A patch of aromatic and aliphatic side chains edged with carboxylates sets a binder two chemical tasks: it must cover the nonpolar surface, and it must give polar partners to any acids it shields from water. The site in question, mostly helical with adjoining loops, belonged to a DUF2750 domain-containing protein from Capnocytophaga. The binder was a nanobody (VHH) of 116 residues.

Target sequence: MHDFIQKIIENKLLFTLKKNEEQAVCSSNDFIIEQTGEALAVFPFWSDKSLAESCKKEEWKSYQVSEIPLSEFIEFWCLGMYEDSIVAGINFDENLYGQEENPMELLKKIINEIEKSNTKITFKNFKSIKHLKNYLETEE

Starting binder: QLQLVESGGGLVQAGGSMRLSCAASGTIDLYTIGWHRQAPGKQRELVAKISYVATYYDDSVKGRFTISRDNTKNTVYLQMNSLKVEDTAVYYCAAGLLGKRNYEYWGQGTQVTVSS

The predicted pose of the binder on its target:
Amino acid sequence: MHDFIQKIIENKLLFTLKKNEEQAVCSSNDFIIEQTGEALAVFPFWSDKSLAESCKKEEWKSYQVSEIPLSEFIEFWCLGMYEDSIVAGINFDENLYGQEENPMELLKKIINEIEKSNTKITFKNFKSIKHLKNYLETEE
Amino acid sequence: QLQLVESGGGLVQAGGSMRLSCAASGTIDLYTIGWHRQAPGKQRELVAKISYVATYYDDSVKGRFTISRDNTKNTVYLQMNSLKVEDTAVYYCAAGLLGKRNYEYWGQGTQVTVSS
């Protein structure tokens, strides 16, 4: 988790798998819908392109590595996944083992590391990291 | 304050098609947009929604209705195909800030009537 966050902040981008506009998805190992016992959906993300490429097999064989700007991941992906109860898969290995994280908790960790490192980042709809933090707090 | 205006409703025969539009007064990038409907004597129900990462459809409309958004026009569409009499309702467009899991802004609604 820490290495993933450090790398995406350093590079200001991360990777996922897409087939045309279809987002790669799998079932959670760690998160279930309590009432049905069904696993939550997981969207996979990687800090390194080569890690993502190693996962292009079986059901994802025809998928392609897609870049996501860090600002877009923060502003839209994490919030959207939280909205839709989708879990983040983090740096899955070639056997699809890796950490799963609640997207809001992941977002909070990323924000903390951006502030700690004094990383400058520009958003489409937020004036600053502070503005984004205020946005998150008014919900809670 | 975001304002939402629905259009495109009316009378249509069963088996027909109709497209609803929801025009917003401002940028909708950070909003989840939902189409809800309320039939006479029933509670308002979510029909379809579109967020940044996913779409949702109620089982009663899945395969027949398609939600889409055009952020450059601040507009969300509901394409309704293979309409049934039970689709008769007032259709409302609603918007909620992404990640807030609520709908803060509502349009006034547009009537859809499906005749046999």
């Amino acid at each position: 988790m820490h290495d993933f966050i450090q790398k995406i902040i350093e590079n200001k981008l991360l990777f996922t798998l897409k087939k045309n506009e279809e987002q790669a998805v799998c079932s959670s190992n760690d998160f279930i819908i309590e009432q049905t016992g069904e696993a939550l959906a997981v969207f996979p993300f990687w800090s390194d392109k080569s890690l993502a490429e190693s996962c292009k097999k079986e059901e994802w064989k025809s998928y392609q590595v897609s870049e996501i700007p860090l600002s877009e991941f923060i502003e839209f992906w994490c919030l959207g996944m939280y909205e839709d109860s989708i879990v983040a898969g983090i740096n899955f290995d070639e056997n699809l083992y890796g950490q799963e994280e609640n997207p809001m908790e992941l977002l909070k960790k990323i924000i903390n590391e951006i502030e700690k490192s004094n990383t400058k980042i520009t958003f489409k709809n937020f004036k600053s990291i502070k503005h984004l933090k205020n946005y998150l707090e008014t919900e809670e | 304050q975001l304002q939402l205006v629905e259009s495109g409703g009316g009378l249509v025969q069963a088996g027909g098609s109709m497209r609803l539009s929801c025009a917003a007064s401002g940028t909708i990038d950070l909003y989840t947009i939902g189409w809800h409907r309320q039939a006479p004597g029933k509670q308002r129900e979510l029909v379809a929604k579109i967020s940044y990462v996913a779409t949702y459809y109620d089982d009663s409309v899945k395969g027949r209705f398609t939600i889409s958004r055009d952020n450059t026009k601040n507009t969300v569409y509901l394409q309704m195909n293979s309409l049934k009499v039970e689709d008769t309702a007032v259709y409302y467009c609603a918007a909620g800030l992404l990640g807030k899991r609520n709908y803060e802004y509502w349009g006034q609604g547009t009537q859809v009537t499906v005749s046999s």

All structures and effects on binding were computed, not measured, and rested on a structure prediction model's assessment of the interface. Each variant was made from the running best, initially the starting binder. Numbering ran sequentially along each chain and followed no antibody scheme.

## Variant 1: Y52L and K100V

The variant combining Y52L and K100V was judged against the running best, and its predicted binding was far worse. In CDR2, Y52 had hydrogen-bonded to target E72 and rested against target F76 and W77. In CDR3, K100 had formed a salt bridge with target E139 and hydrogen bonds to target T138 and the Y135 backbone. Aliphatic side chains could supply none of those polar links, but the variant had no reliable pose, and neither replacement could be blamed alone.

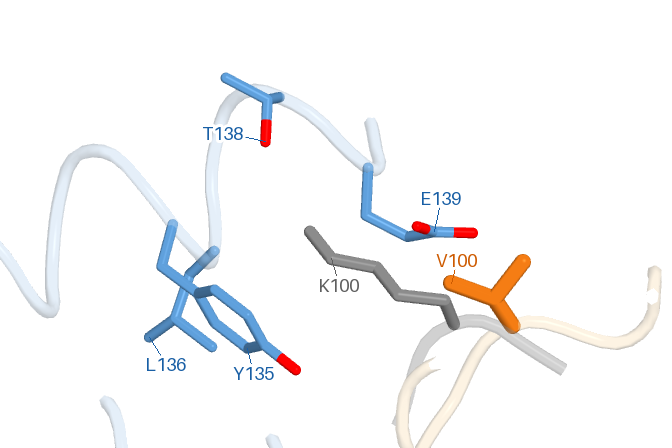
K100V laid onto the earlier design's pose near target Y135, T138 and E139, with the old side chain gray, the new one orange and target residues blue. Here and below, any dashes link polar atoms that lie close in one sampled model; some don't hold up in repeat predictions, and the text doesn't count them.

## Variant 2: S51F

Against the running best, S51F was predicted to make a much poorer binder. The small CDR2 serine had hydrogen-bonded to target D84. The model could not place the variant with confidence, plausibly because phenylalanine removed the hydroxyl and pushed a bulky ring toward a carboxylate.

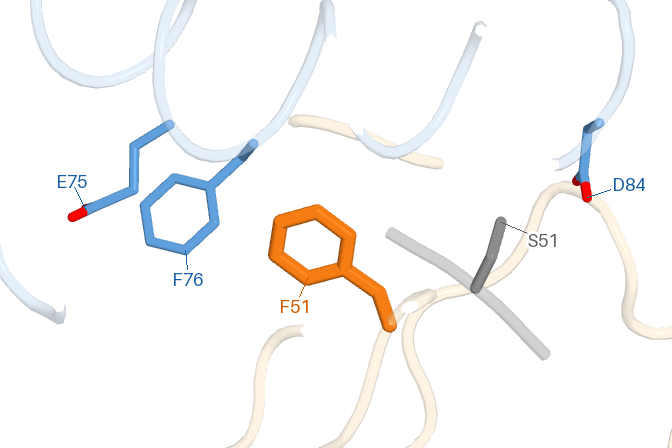
S51F with target E75, F76 and D84.

## Variant 3: Y52Q and L98E

Modeling suggested that Y52Q with L98E greatly loosened binding. Binder L98 had lain against target F76, L79, G80 and E83, so glutamate probably brought an unwelcome charge to a largely nonpolar spot beside an acid. Glutamine meanwhile removed the ring that had met target F76 and W77. No dependable pose emerged, and the two effects could not be separated.

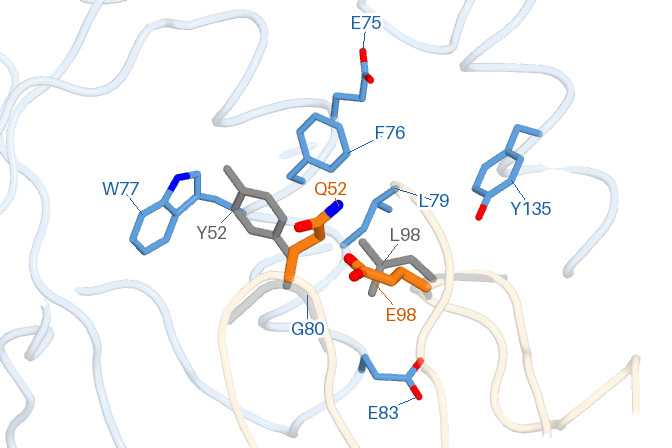
L98E and Y52Q laid onto the earlier design's pose, with target F76, W77, L79 and E83.

## Variant 4: V53S

The V53S variant was expected to bind less avidly than the running best. Binder V53 had nestled among target F43, W77, G80, M81 and D84. A smaller, polar serine probably covered this mostly hydrophobic surface less well, although the variant's placement was too uncertain to show it.

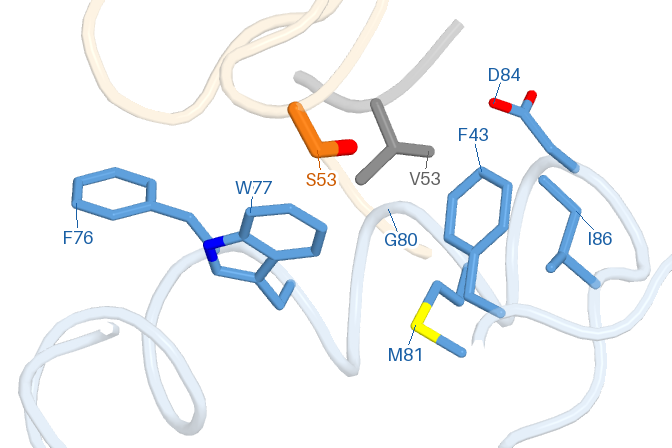
V53S among target F43, W77, G80, M81 and D84.

## Variant 5: D29F and T32V

The variant with D29F and T32V, both in CDR1, showed sharply reduced binding in the prediction. Binder D29 had touched target F76 and formed a salt bridge with target K124, whereas binder T32 had only grazed target E83. Loss of the charge pair was a reasonable suspect, but the replacements came together and gave no trustworthy pose.

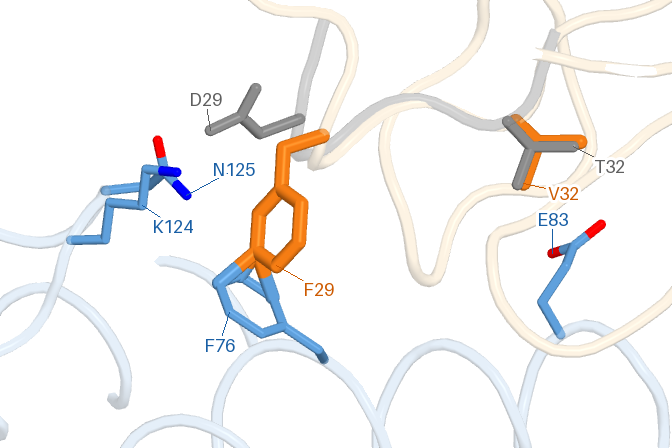
D29F and T32V with target F76, E83, K124 and N125.

## Variant 6: L98P and G99L

When L98P and G99L were assessed together, predicted binding was better than for the running best. Binder P98 kept the contact with target L79 and the backbone hydrogen bond to target Y135, but gave up target F76, G80 and E83. Binder G99 had offered only a backbone hydrogen bond to target E83, while L99 reached target Y82, M104 and Y135.

The added hydrophobic contact, perhaps helped by proline stiffening the loop, apparently outweighed the loss of polar links from binder K49, K100 and R101 to target E83, T138 and the Y82 backbone, respectively. Both replacements were carried forward, their separate contributions unknown.

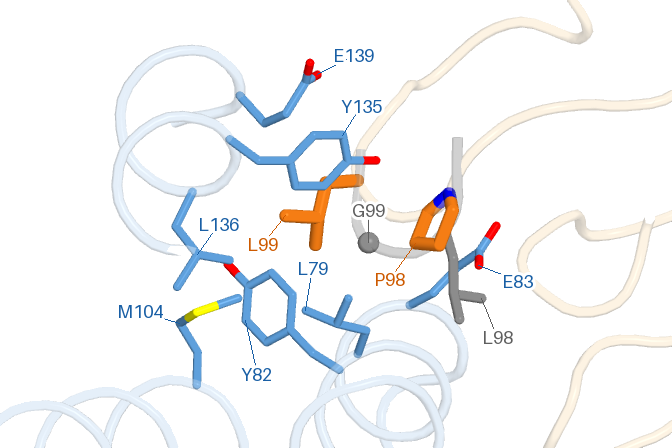
L98P and G99L with target L79, Y82, E83, M104 and Y135.

## Variant 7: Y52F

Y52F was predicted to leave a poorer binder than the running best. Binder Y52 had leaned on target F76 and W77. Phenylalanine kept both and also touched target E72, while binder L99 lost contact with target Y135. The result pointed to a role for the hydroxyl, but its earlier hydrogen bond to target E72 was already absent from the running best, so the local contacts did not explain the drop.

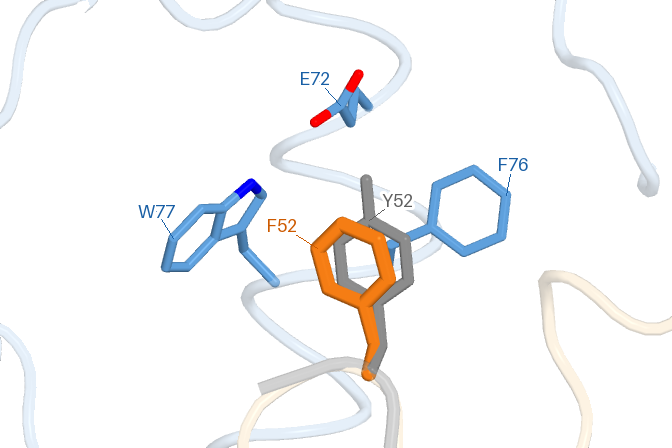
Y52F beside target E72, F76 and W77.

## Variant 8: S51D

The modeled complex suggested that S51D loosened binding. Serine's hydrogen bond to target D84 gave way to a close approach of like charges, which probably repelled each other. Together with S51F, this suggested a need for a small hydrogen-bond donor here.

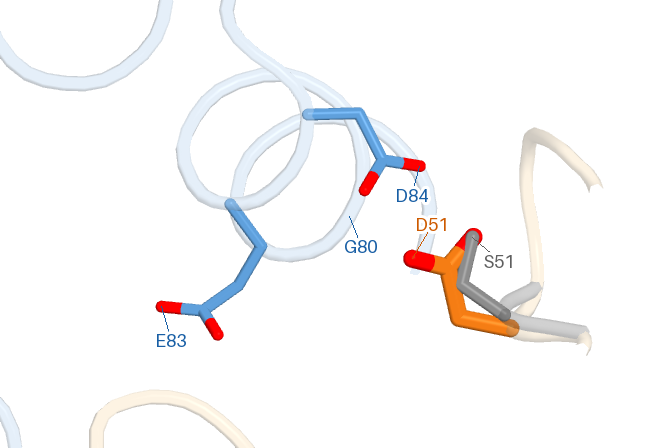
S51D near target G80, E83 and D84.

## Variant 9: L30H

The L30H variant was expected to bind far less avidly than the running best. In CDR1, L30 had sat against target F76, N125 and F126. A flat, more polar imidazole was presumably a poor substitute for leucine beside those phenyl rings, though the model found no convincing arrangement for the variant.

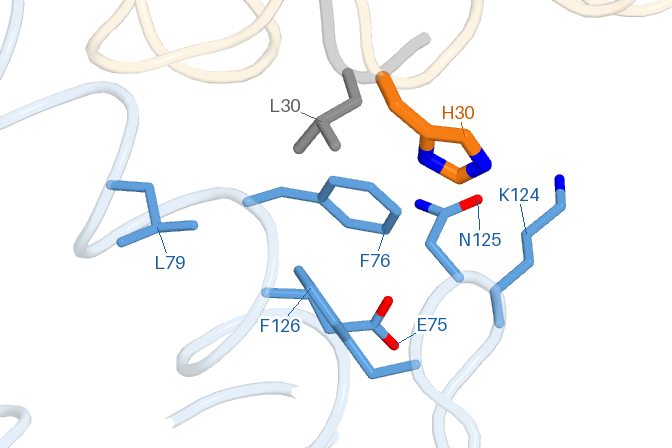
L30H with target F76, N125 and F126.

## Variant 10: Y56R and K100R

The variant carrying Y56R and K100R showed improved binding in the model. Binder Y56 had made no lasting contact, whereas R56 hydrogen-bonded to the backbone of target D84. Binder K100 by then only brushed target E139, whereas R100 lay against target Y135. Binder P98 also gained contact with target E83. Arginine's long reach and flat, hydrogen-donating tip may have suited both places, but either replacement could have driven the gain. Both were kept.

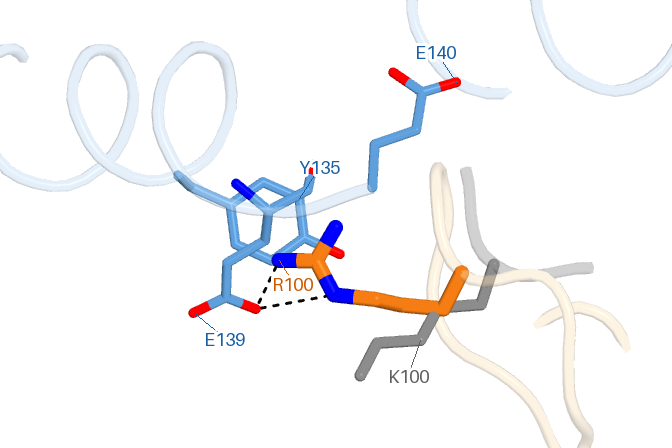
K100R with target Y135, E139 and E140.

## Variant 11: A54S

Weighed against the running best, the A54S variant was computed to bind better. Alanine had simply touched target D84, and serine hydrogen-bonded to it. The hydroxyl likely gave the carboxylate another partner while adding little bulk. The replacement was carried forward.

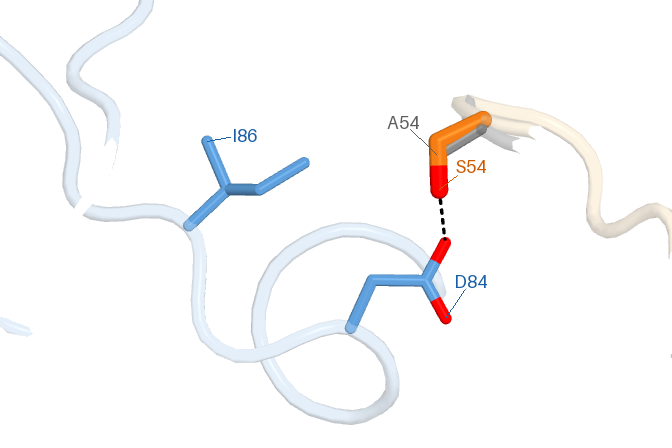
A54S beside target D84 and I86.

## Variant 12: T32S

T32S was predicted to leave binding about the same. Neither threonine nor serine held a stable contact with the target, which fitted the indifference to a lost methyl group. A salt bridge appeared between binder K49 and target D84 without evident benefit, and the running best kept T32.

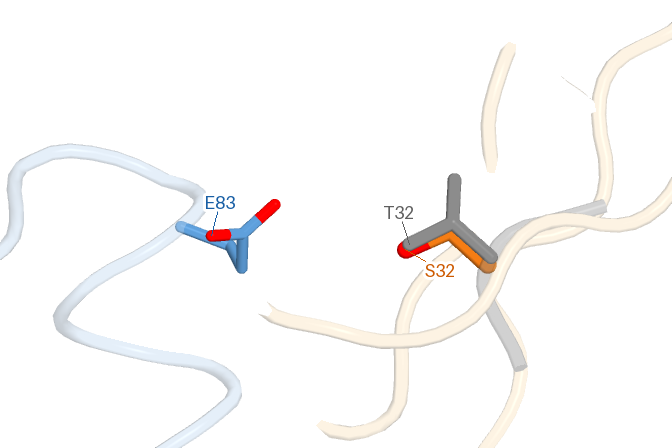
T32S with target E83.

## Variant 13: Y52V

The modeled complex indicated that Y52V loosened binding greatly. Like tyrosine, valine touched target F76 and W77, but binder D29 lost its packing against target F76 and K124 and its hydrogen bond to target N125. The shorter side chain may have let the binder settle differently. New salt bridges from binder K49 and R56 to target E83 and D84, respectively, did not compensate, nor did contact between binder L30 and target E72.

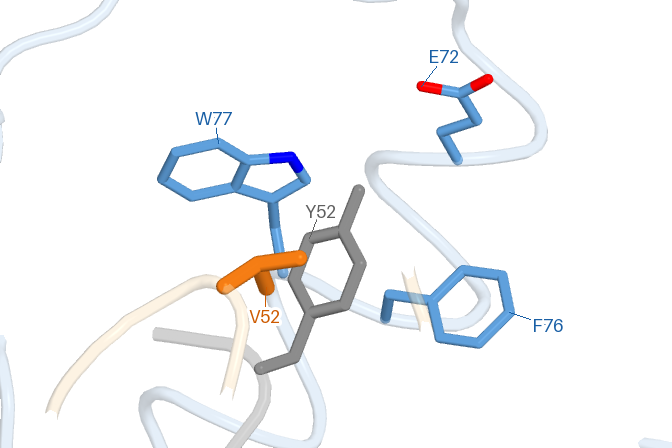
Y52V beside target E72, F76 and W77.

## Variant 14: R56P

The R56P variant was expected to hold the target less tightly than the running best. Arginine's hydrogen bond to the target D84 backbone disappeared, and proline made no consistent contact. Binder K49 paired with target D84 and binder Y52 regained target E72, evidently without making up the difference. Proline might also have strained the binder's backbone, so the result did not establish the value of arginine itself.

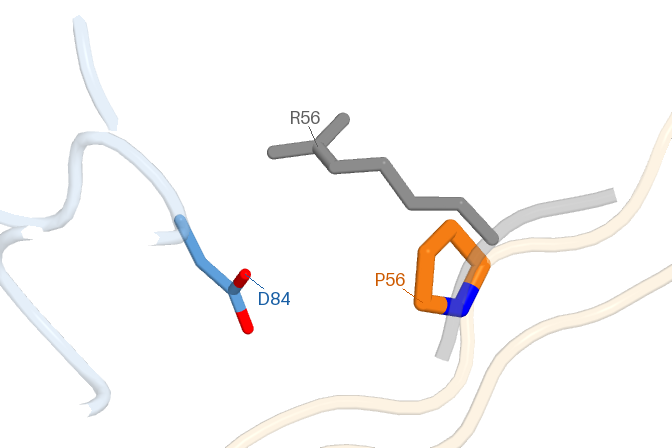
R56P with target D84.

## Variant 15: Y103K

The Y103K variant showed improved predicted binding. Tyrosine had made no persistent contact, and lysine only skimmed target E140. Nearby, binder R100 gained a hydrogen bond to the target Y135 backbone, and the backbones of binder R101 and target E140 became hydrogen-bonded, while binder V53 lost target F43. The benefit may have been indirect, with added positive charge helping CDR3 settle against an acidic loop. K103 was carried forward.

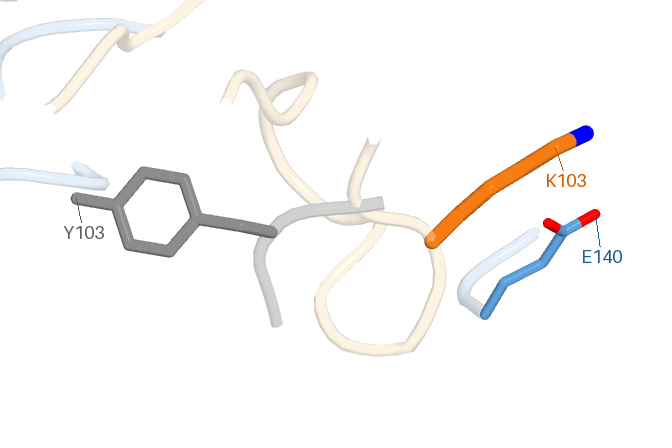
Y103K near target E140, with the old binder laid onto the new pose.

## Variant 16: T27Y

Set against the running best, T27Y was judged about equivalent in predicted binding. Threonine had lightly touched target K124 and N125. Tyrosine made fuller contact with target K124, but binder D29 lost its hydrogen bond to target N125, perhaps an even trade. The replacement was not kept.

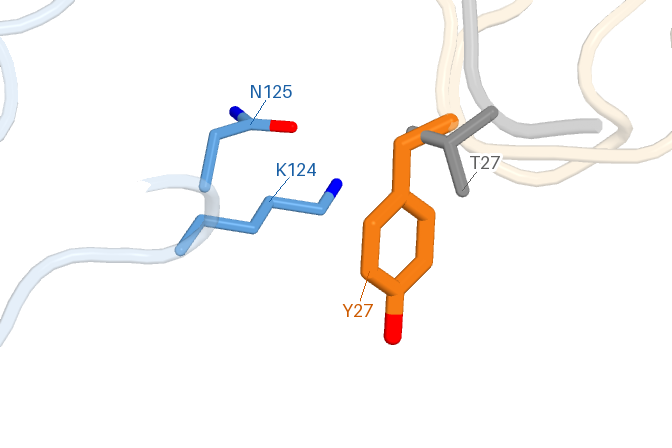
T27Y beside target K124 and N125.

## Variant 17: D29I and Y52I

D29I with Y52I was predicted to give a far poorer binder. Each isoleucine retained contact only with target F76. Binder position 29 lost its salt bridge to target K124 and hydrogen bond to target N125, and position 52 lost its hydrogen bond to target E72 and contact with target W77. Nonpolar bulk seemed unable to stand in for these interactions, though each replacement's share was unresolved.

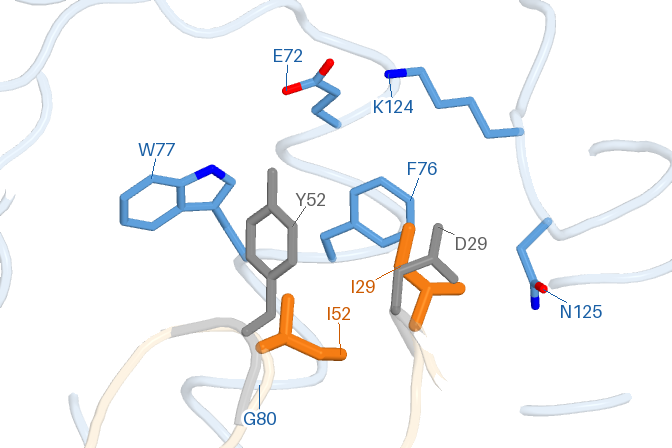
D29I and Y52I with target E72, F76, W77, K124 and N125.

## Variant 18: D29R and R100L

The variant with D29R and R100L was expected to bind much less avidly than the running best. D29R reversed the charge that had paired with target K124. Binder R100 had lain along target Y135 and E140, with hydrogen bonds to the target backbone at Y135 and T138 that a leucine side chain could not make. Either replacement could have hurt, and the pose was too uncertain to say more.

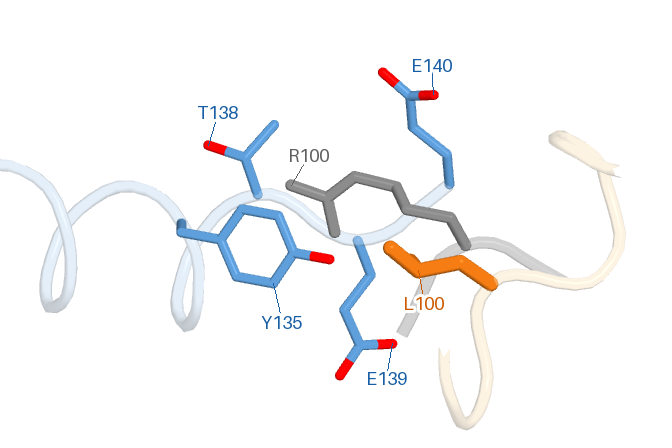
R100L laid onto the earlier design's pose, with target Y135, T138, E139 and E140.

## The final design

The best design overall was variant 15, which carried A54S, Y56R, L98P, G99L, K100R and Y103K. It was predicted to bind far better than the starting binder, and its interface was modeled with confidence.

Final binder: QLQLVESGGGLVQAGGSMRLSCAASGTIDLYTIGWHRQAPGKQRELVAKISYVSTRYDDSVKGRFTISRDNTKNTVYLQMNSLKVEDTAVYYCAAGLPLRRNKEYWGQGTQVTVSS

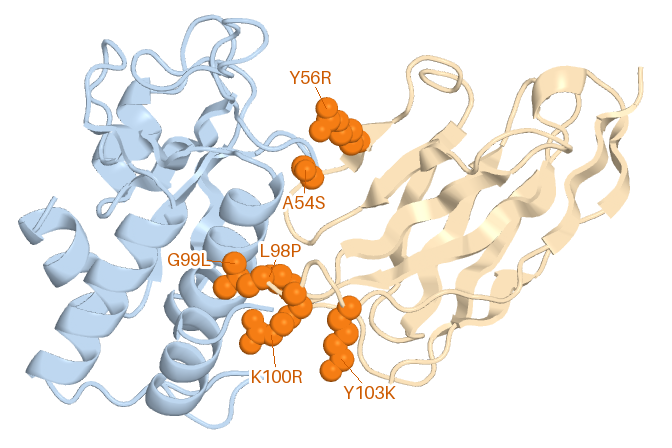
The whole final complex, with the target pale blue, the binder pale orange and side chains that differ from the start as orange spheres.

## What the predictions favored

Around target F76 and W77, the predictions favored the binder's original side chains: hydrophobic L30 and V53, and a complete tyrosine at 52, for which even phenylalanine fell short. They also favored acidic D29 facing target K124, although that position was only changed alongside others. At target D84, they preferred small hydroxyl donors at binder positions 51 and 54.

In CDR3, the favored arrangement was P98 with L99 over target L79, Y82, M104 and Y135, followed by basic R100 and K103 near the target's acidic end. Binder R56 was less clearly supported, since it arrived with R100 and its hydrogen bond was not among the final contacts. Binder positions 27 and 32 tolerated the single replacements tried.

The predictions argued against bulk or negative charge at binder position 51, polar replacements at 30 and 53, smaller side chains at 52, and proline at 56. Extra salt bridges did not rescue variants that disturbed established contacts.